# Nanobody design against a putative copper-exporting P-type ATPase A

The target is putative copper-exporting P-type ATPase A from Methanosarcinaceae, possibly just one domain of it.

Target sequence: MTQEIININGMMCGHCQATVEKAIKAVKGVKNVKVDLEKKQAAVEYDDAATDMSKIKKAVTDAGYEVVV

Starting nanobody, numbered sequentially along the chain: QVQLQESGGGLVQAGGSLRLSCAASGRTSSINVMGWFRQAPGKEREFVATVAVSDGDTVYADFVKGRFTLSRDNAKNMVYLQMNSLKPEDTAVYYCGALVYNPSGRPPRNTFYWGQGTQVTVSS

Here is the predicted structure of the unmutated complex.
Amino acid sequence: MTQEIININGMMCGHCQATVEKAIKAVKGVKNVKVDLEKKQAAVEYDDAATDMSKIKKAVTDAGYEVVV
Amino acid sequence: QVQLQESGGGLVQAGGSLRLSCAASGRTSSINVMGWFRQAPGKEREFVATVAVSDGDTVYADFVKGRFTLSRDNAKNMVYLQMNSLKPEDTAVYYCGALVYNPSGRPPRNTFYWGQGTQVTVSS
């Protein structure tokens, strides 16, 4: 089980948080996600045999939010 | 474009109440989320309360603790913030914000539109 932090711009409210959490959680292989609005981060726990950070980051950008490198 | 106009700010004693109003105009059919944000001196703008236009789902920041109530009038594109039990730490400029989703961007993008803000000052 792998844990990673994604820096995300554009999350300003609780609805933004909920949208990003839902988008990341919908990726097959993601076990847990927690968005922190103050830190502008998503903490993601996932099975690296089932998915990778590229797919998780794409889910964020498809939801309308910017992933910061 | 979306334009937002706030009103209802002012000076109030601690323990008092204020009601803020925000009117949206322009391309209001594209608004997905509306609500209130605030910025105190020396701090970043922070979320207070927002409502999803589609289903009325309302989210409050943890610091609200039941003291504020967000309501909205769909027919008039209005949102209101009833603020009760005000504390000096609630002193800030309060902004109405509207979130518009643009699916045609590459990648698609959420954009916030902001009002000019209304000052709320809570004296001890």

All structures and binding outcomes here were computed, and none came from an assay.

## 1. Val59Ala + Asn110Lys + Phe112Asp

With Val59Ala + Asn110Lys + Phe112Asp, the binder was predicted to bind far less tightly than the starting design. In CDR2, Val59 had rested against target Gly14 and His15. In CDR3, Asn110 had hydrogen-bonded to the backbone of target Ala63 and Gly64, and Phe112 had covered target Met12 and Cys16. The mutant had no reliable pose. Putting a charge against those sulfur-containing side chains may have been costly, but the swaps could not be separated.

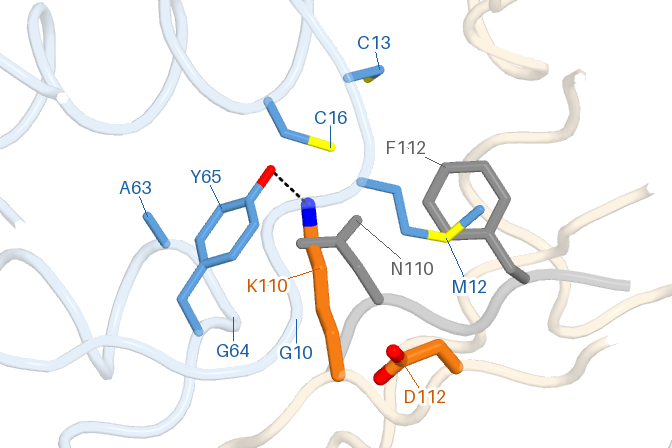
Asn110Lys and Phe112Asp near target Met12, Cys16, Ala63 and Gly64, with old side chains gray, new ones orange and target residues blue. Dashes in these pictures mark polar contacts in a single prediction; the text follows the consensus of the predictions, so the two can differ.

## 2. Thr50Asn + Val59Leu

Thr50Asn + Val59Leu, placed in the starting design, was computed to be highly unfavorable to binding. Thr50 in CDR2 had touched target Cys13 and hydrogen-bonded to His15, at the start of a helix that Val59 also met. No dependable pose emerged, so it was unclear why these modest swaps cost so much.

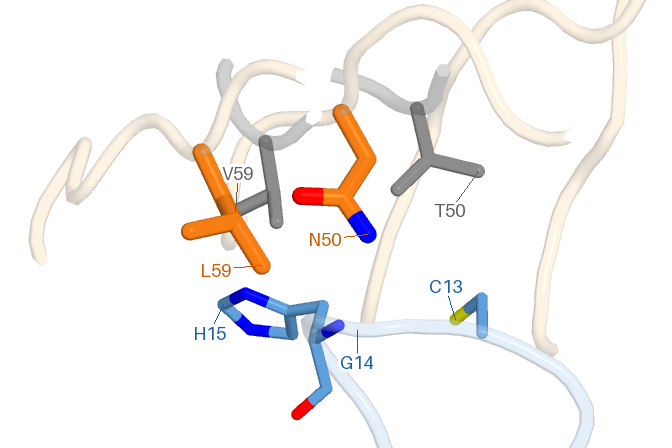
Thr50Asn and Val59Leu beside target Cys13, Gly14 and His15.

## 3. Thr50Asp + Tyr101Asn

The Thr50Asp + Tyr101Asn mutant was a roughly equivalent predicted binder to the starting design, which was kept. Asp50 gave up target Cys13 but still hydrogen-bonded to His15, and added bonds to the Gly14 and His15 backbone. A carboxylate generally suits the exposed amides at a helix's start. In CDR3, Asn101 lost the tyrosine's faint contact with target residues 62–64. Elsewhere, binder Ala52 reached His15, Phe112 traded Cys16 for Cys13, and Pro108 left Asp62. Gains and losses may have cancelled.

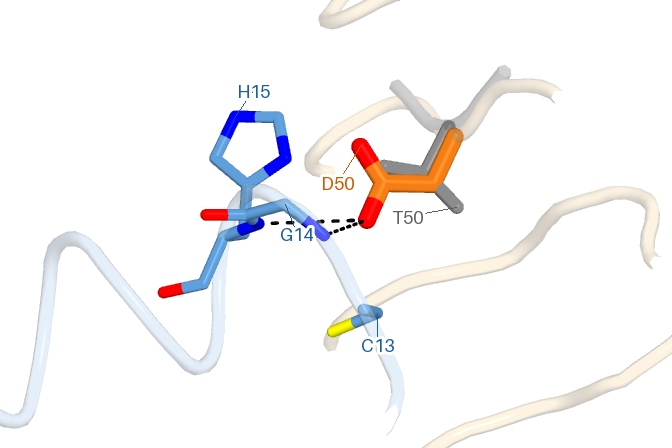
Thr50Asp beside target Cys13, Gly14 and His15.

## 4. Asp57Gln + Arg109Ile + Asn110Phe

With Asp57Gln + Arg109Ile + Asn110Phe, the binder was expected to bind less tightly than the starting design. The backbone of Asp57 in CDR2 had hydrogen-bonded to target His15, while Arg109 in CDR3 had only grazed target residues 64–66. Phenylalanine may have been too bulky for Asn110's place against the target backbone, though no trustworthy pose was available to show it.

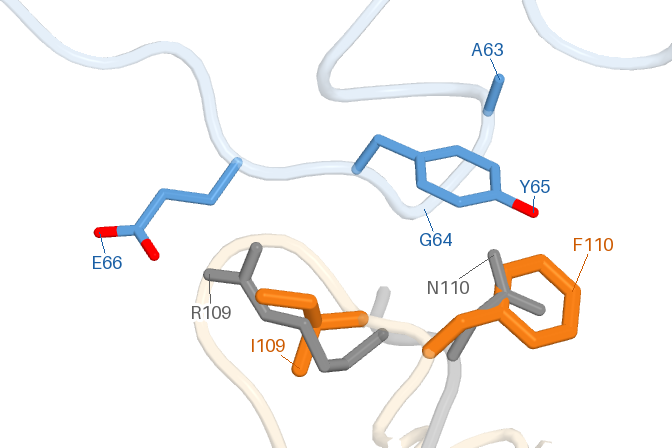
Asn110Phe and Arg109Ile near target Ala63, Gly64, Tyr65 and Glu66.

## 5. Tyr101Phe + Arg109Thr + Asn110Ile

Tyr101Phe + Arg109Thr + Asn110Ile was predicted to favor binding, and this mutant replaced the starting design as the best design so far. Phe101, lacking the hydroxyl, settled against target Ala63, while Thr109 merely brushed Gly64. Ile110 lost asparagine's side-chain hydrogen bonding but kept the backbone-to-backbone bond with target Gly64, and lay against Gly10, Gly64 and Tyr65. Compact nonpolar contact plausibly suited this glycine-rich surface, although no swap could be credited alone.

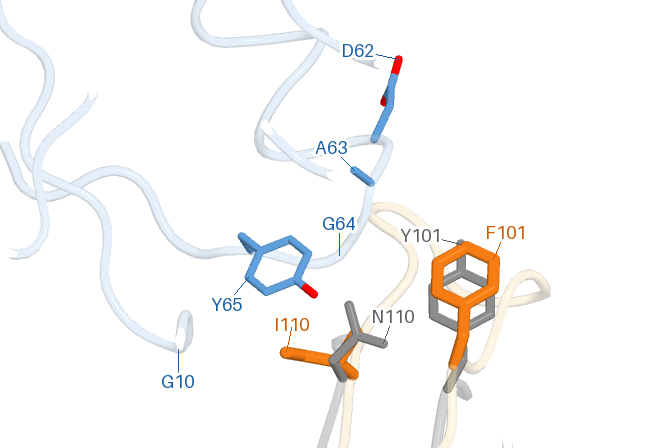
Asn110Ile and Tyr101Phe near target Gly10, Ala63, Gly64 and Tyr65.

## 6. Thr58Ile + Phe112Trp

The Thr58Ile + Phe112Trp mutant was a stronger predicted binder and became the best design so far. Position 58 in CDR2 only skimmed target His15, before and after. Trp112 kept phenylalanine's contacts with target Met12 and Cys16, added Cys13, and hydrogen-bonded to the Gly10 backbone. An indole offers a broader face and an NH donor, which could explain the gain, but the swaps were not tested apart.

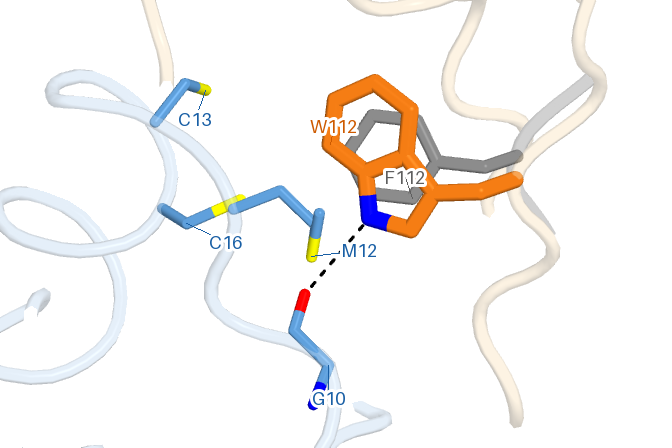
Phe112Trp beside target Gly10, Met12, Cys13 and Cys16.

## 7. Thr50Tyr + Pro108Asn + Trp112Ser

With Thr50Tyr + Pro108Asn + Trp112Ser, modelled binding was far weaker than for the best design so far, and the mutant could not be placed reliably. Serine removed the ring that had covered target Met12, Cys13 and Cys16. Tyrosine may have crowded Thr50's spot by Cys13 and His15, and asparagine replaced the CDR3 proline that had met target Asp62. Any of these could have contributed.

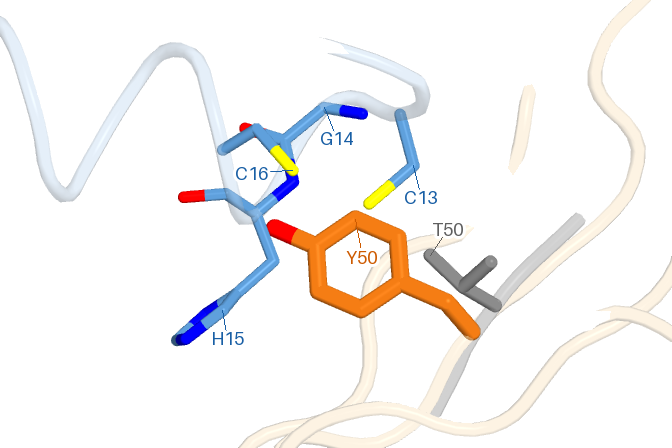
Thr50Tyr near target Cys13, Gly14, His15 and Cys16.

## 8. Val100Pro + Thr111Ser

Val100Pro + Thr111Ser, placed in the best design so far, was computed to be strongly unfavorable to binding. Neither CDR3 residue had touched the target consistently, and the mutant had no settled pose, so contacts did not explain the loss. Proline removes a backbone NH and restricts the chain, and may have distorted the loop.

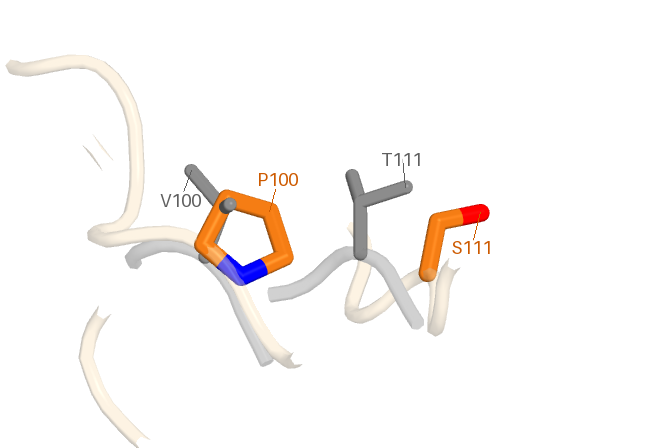
Val100Pro and Thr111Ser, with no target residue close enough to be drawn.

## 9. Asp57Val + Leu99Tyr

The Asp57Val + Leu99Tyr mutant was a much weaker predicted binder than the best design so far. Val57 retained the backbone hydrogen bond to target His15 but lost the side-chain bond that Asp57 was by now making. In CDR3, Tyr99 pressed against target Cys16, which leucine had only grazed. Binder Ala52 also gained a backbone bond to His15, and Val59 regained Gly14. These additions evidently did not offset the cost, perhaps the lost carboxylate or crowding by tyrosine.

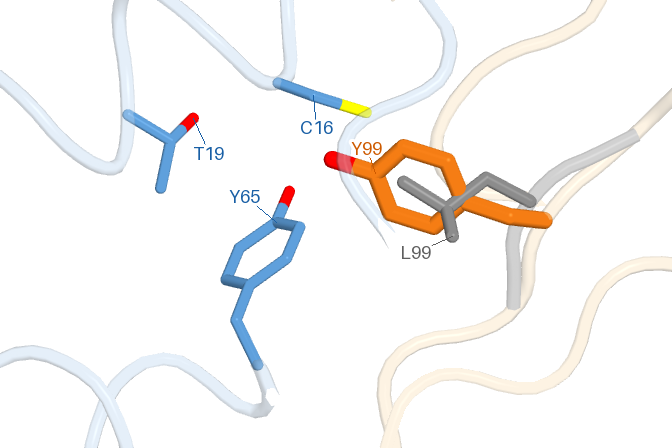
Leu99Tyr near target Cys16, Thr19 and Tyr65.

## 10. Pro108Lys

With Pro108Lys, the binder was predicted to bind far less tightly than the best design so far. Proline had rested on target Asp62, at the end of a helix. Lysine formed no salt bridge there and lay against Ala63 and Gly64 instead, while binder Pro107 lost target Thr61. The proline's rigidity probably helped hold this stretch of CDR3 in place.

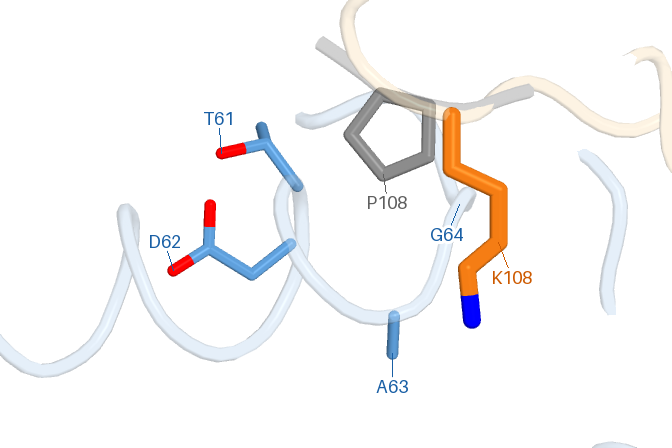
Pro108Lys beside target Thr61, Asp62, Ala63 and Gly64.

## 11. Pro108Met + Ile110Leu

Pro108Met + Ile110Leu was modelled as very unfavorable to binding in the best design so far, and gave no credible pose. Both swaps stayed nonpolar, but they removed the proline ring at target Asp62 and the beta-branched side chain at Gly10, Gly64 and Tyr65. Losing proline might have been enough, so leucine's own effect remained unknown.

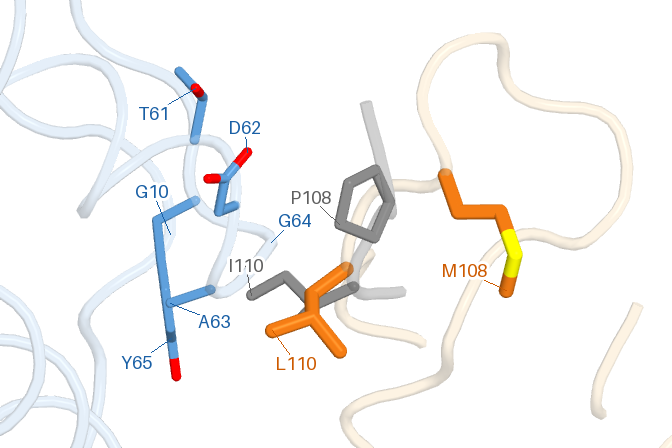
Ile110Leu and Pro108Met near target Gly10, Asp62, Gly64 and Tyr65.

## 12. Ala52Ile + Asp57Glu + Pro107Gly

The Ala52Ile + Asp57Glu + Pro107Gly mutant was expected to be a far weaker binder than the best design so far. Ala52 and Asp57 in CDR2 had both met target His15, and Pro107 had met Thr61. Larger side chains may have crowded the histidine, or glycine may have loosened CDR3. The pose was too uncertain to tell.

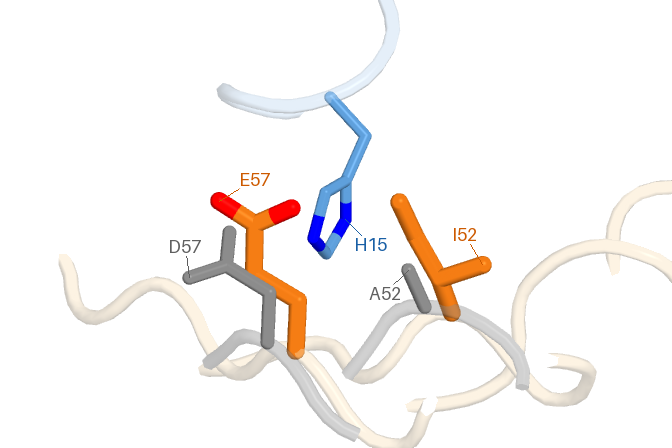
Asp57Glu and Ala52Ile around target His15.

## 13. Val59Lys

With Val59Lys, the binder was predicted to bind more tightly, and this mutant became the best design so far. Valine had by this stage touched only target His15, whereas lysine lay along both Gly14 and His15. No salt bridge appeared, so the benefit may have come from its slender, flexible chain fitting along the helix.

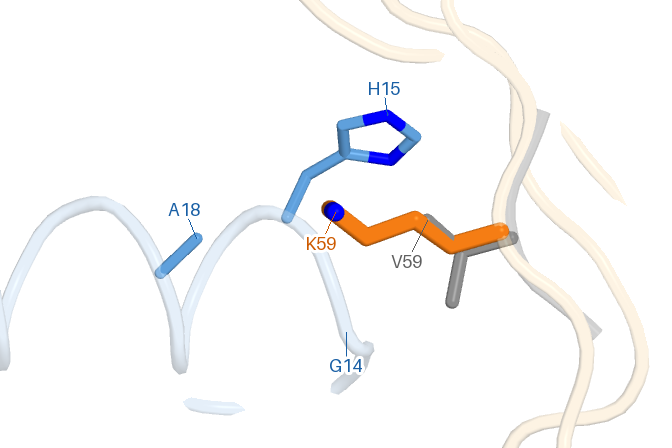
Val59Lys beside target Gly14, His15 and Ala18.

## 14. Leu99Gly

Leu99Gly, placed in the best design so far, was computed to be highly unfavorable to binding. Leucine had made only glancing contact with target Cys16 and Tyr65, and glycine made nothing lasting. The effect spread, however: binder Ile110 lost target Gly10 and its backbone bond with Gly64, and Trp112 lost its bond to Gly10. Leu99 probably supported the CDR3 shape that positioned them.

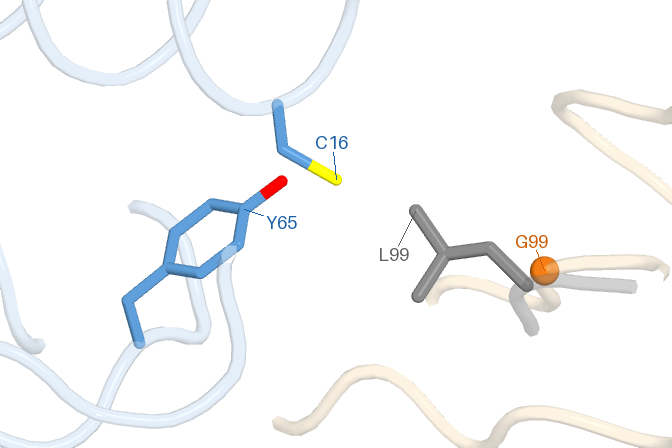
Leu99Gly near target Cys16 and Tyr65.

## 15. Thr50Ile + Asp57Arg + Lys59Arg

The Thr50Ile + Asp57Arg + Lys59Arg mutant was a much weaker predicted binder than the best design so far, with no dependable pose. The swaps removed the hydroxyl and carboxylate that had hydrogen-bonded to target His15, and put two bulky positive groups beside it. That plausibly disrupted CDR2's hold, though the shares of the three swaps were unresolved.

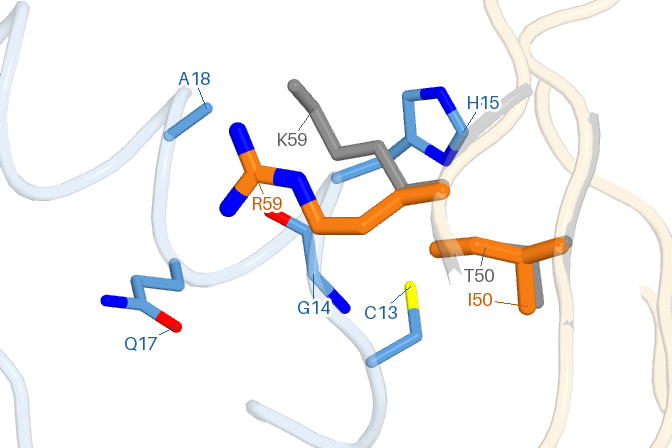
Lys59Arg and Thr50Ile near target Cys13, Gly14 and His15, with the mutant laid onto the earlier design's pose.

## 16. Ile110Trp

With Ile110Trp, modelled binding was far weaker than for the best design so far. Tryptophan still touched target Gly64 and Tyr65 and formed hydrogen bonds to Tyr65 and the Ala63 backbone. It lost isoleucine's Gly10 contact and backbone bond with Gly64, while binder Trp112 lost target Cys16 and its bond to Gly10. The large ring seems to have dislodged the loop.

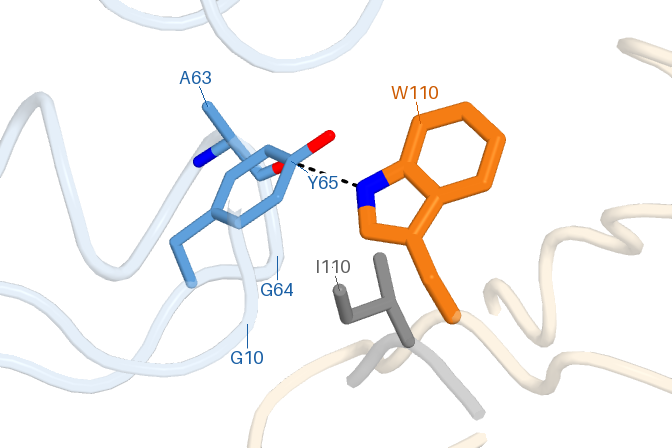
Ile110Trp beside target Gly10, Ala63, Gly64 and Tyr65.

## 17. Pro108Phe

Pro108Phe was predicted to be strongly unfavorable to binding in the best design so far. Where proline had sat against target Asp62, phenylalanine only brushed Thr61, Asp62 and Gly64. Like the other replacements here, this suggested that proline's compact shape and backbone constraint mattered more than added surface.

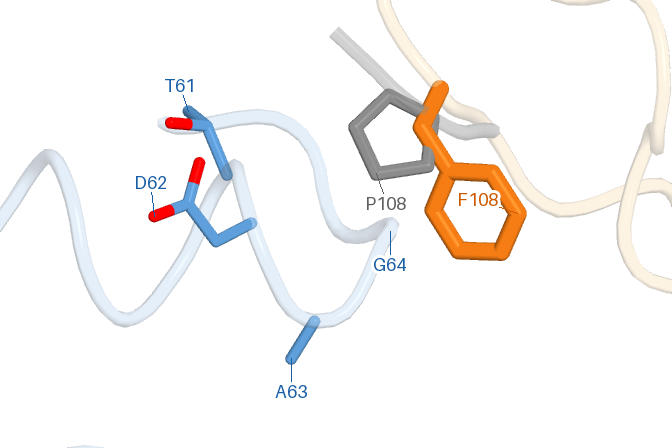
Pro108Phe near target Thr61, Asp62 and Gly64.

## The final design

The best design overall was mutant 13, carrying Thr58Ile + Val59Lys + Tyr101Phe + Arg109Thr + Asn110Ile + Phe112Trp. It was predicted to bind far better than the start, with a confidently modelled interface.

Final sequence: QVQLQESGGGLVQAGGSLRLSCAASGRTSSINVMGWFRQAPGKEREFVATVAVSDGDIKYADFVKGRFTLSRDNAKNMVYLQMNSLKPEDTAVYYCGALVFNPSGRPPTITWYWGQGTQVTVSS

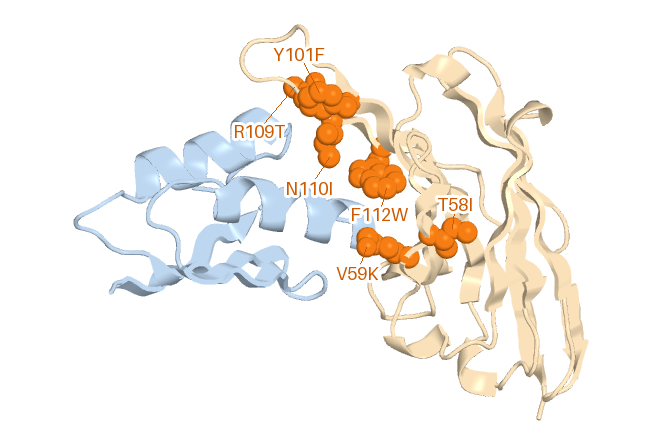
The whole final complex, with the target pale blue, the binder pale orange and side chains that differ from the start as orange spheres.

## What this target wants from a binder

The predictions favored aromatic cover for target Met12 and Cys13, supplied by framework Phe37, Phe47 and Trp114 and by CDR3 Trp112, which also bonded to the Gly10 backbone. Around target His15 they favored small hydrogen-bonding residues at binder positions 50 and 57, compact Val33 and Ala52, and lysine at 59. Framework Glu44 added a salt bridge to target Lys40.

Along target residues 61–65, the favored binder had Phe101, prolines at 107 and 108, and isoleucine at 110 with its backbone bonded to Gly64. Leu99 appeared to support this loop. Of the retained swaps, only Val59Lys was shown to help by itself.

The predictions argued against replacing Pro108, cutting Leu99 to glycine and placing a large ring at 110. With less certainty, since those swaps came in groups, they also disfavored small polar residues at 112, proline at 100, and added bulk or lost hydrogen bonding at 50 and 57.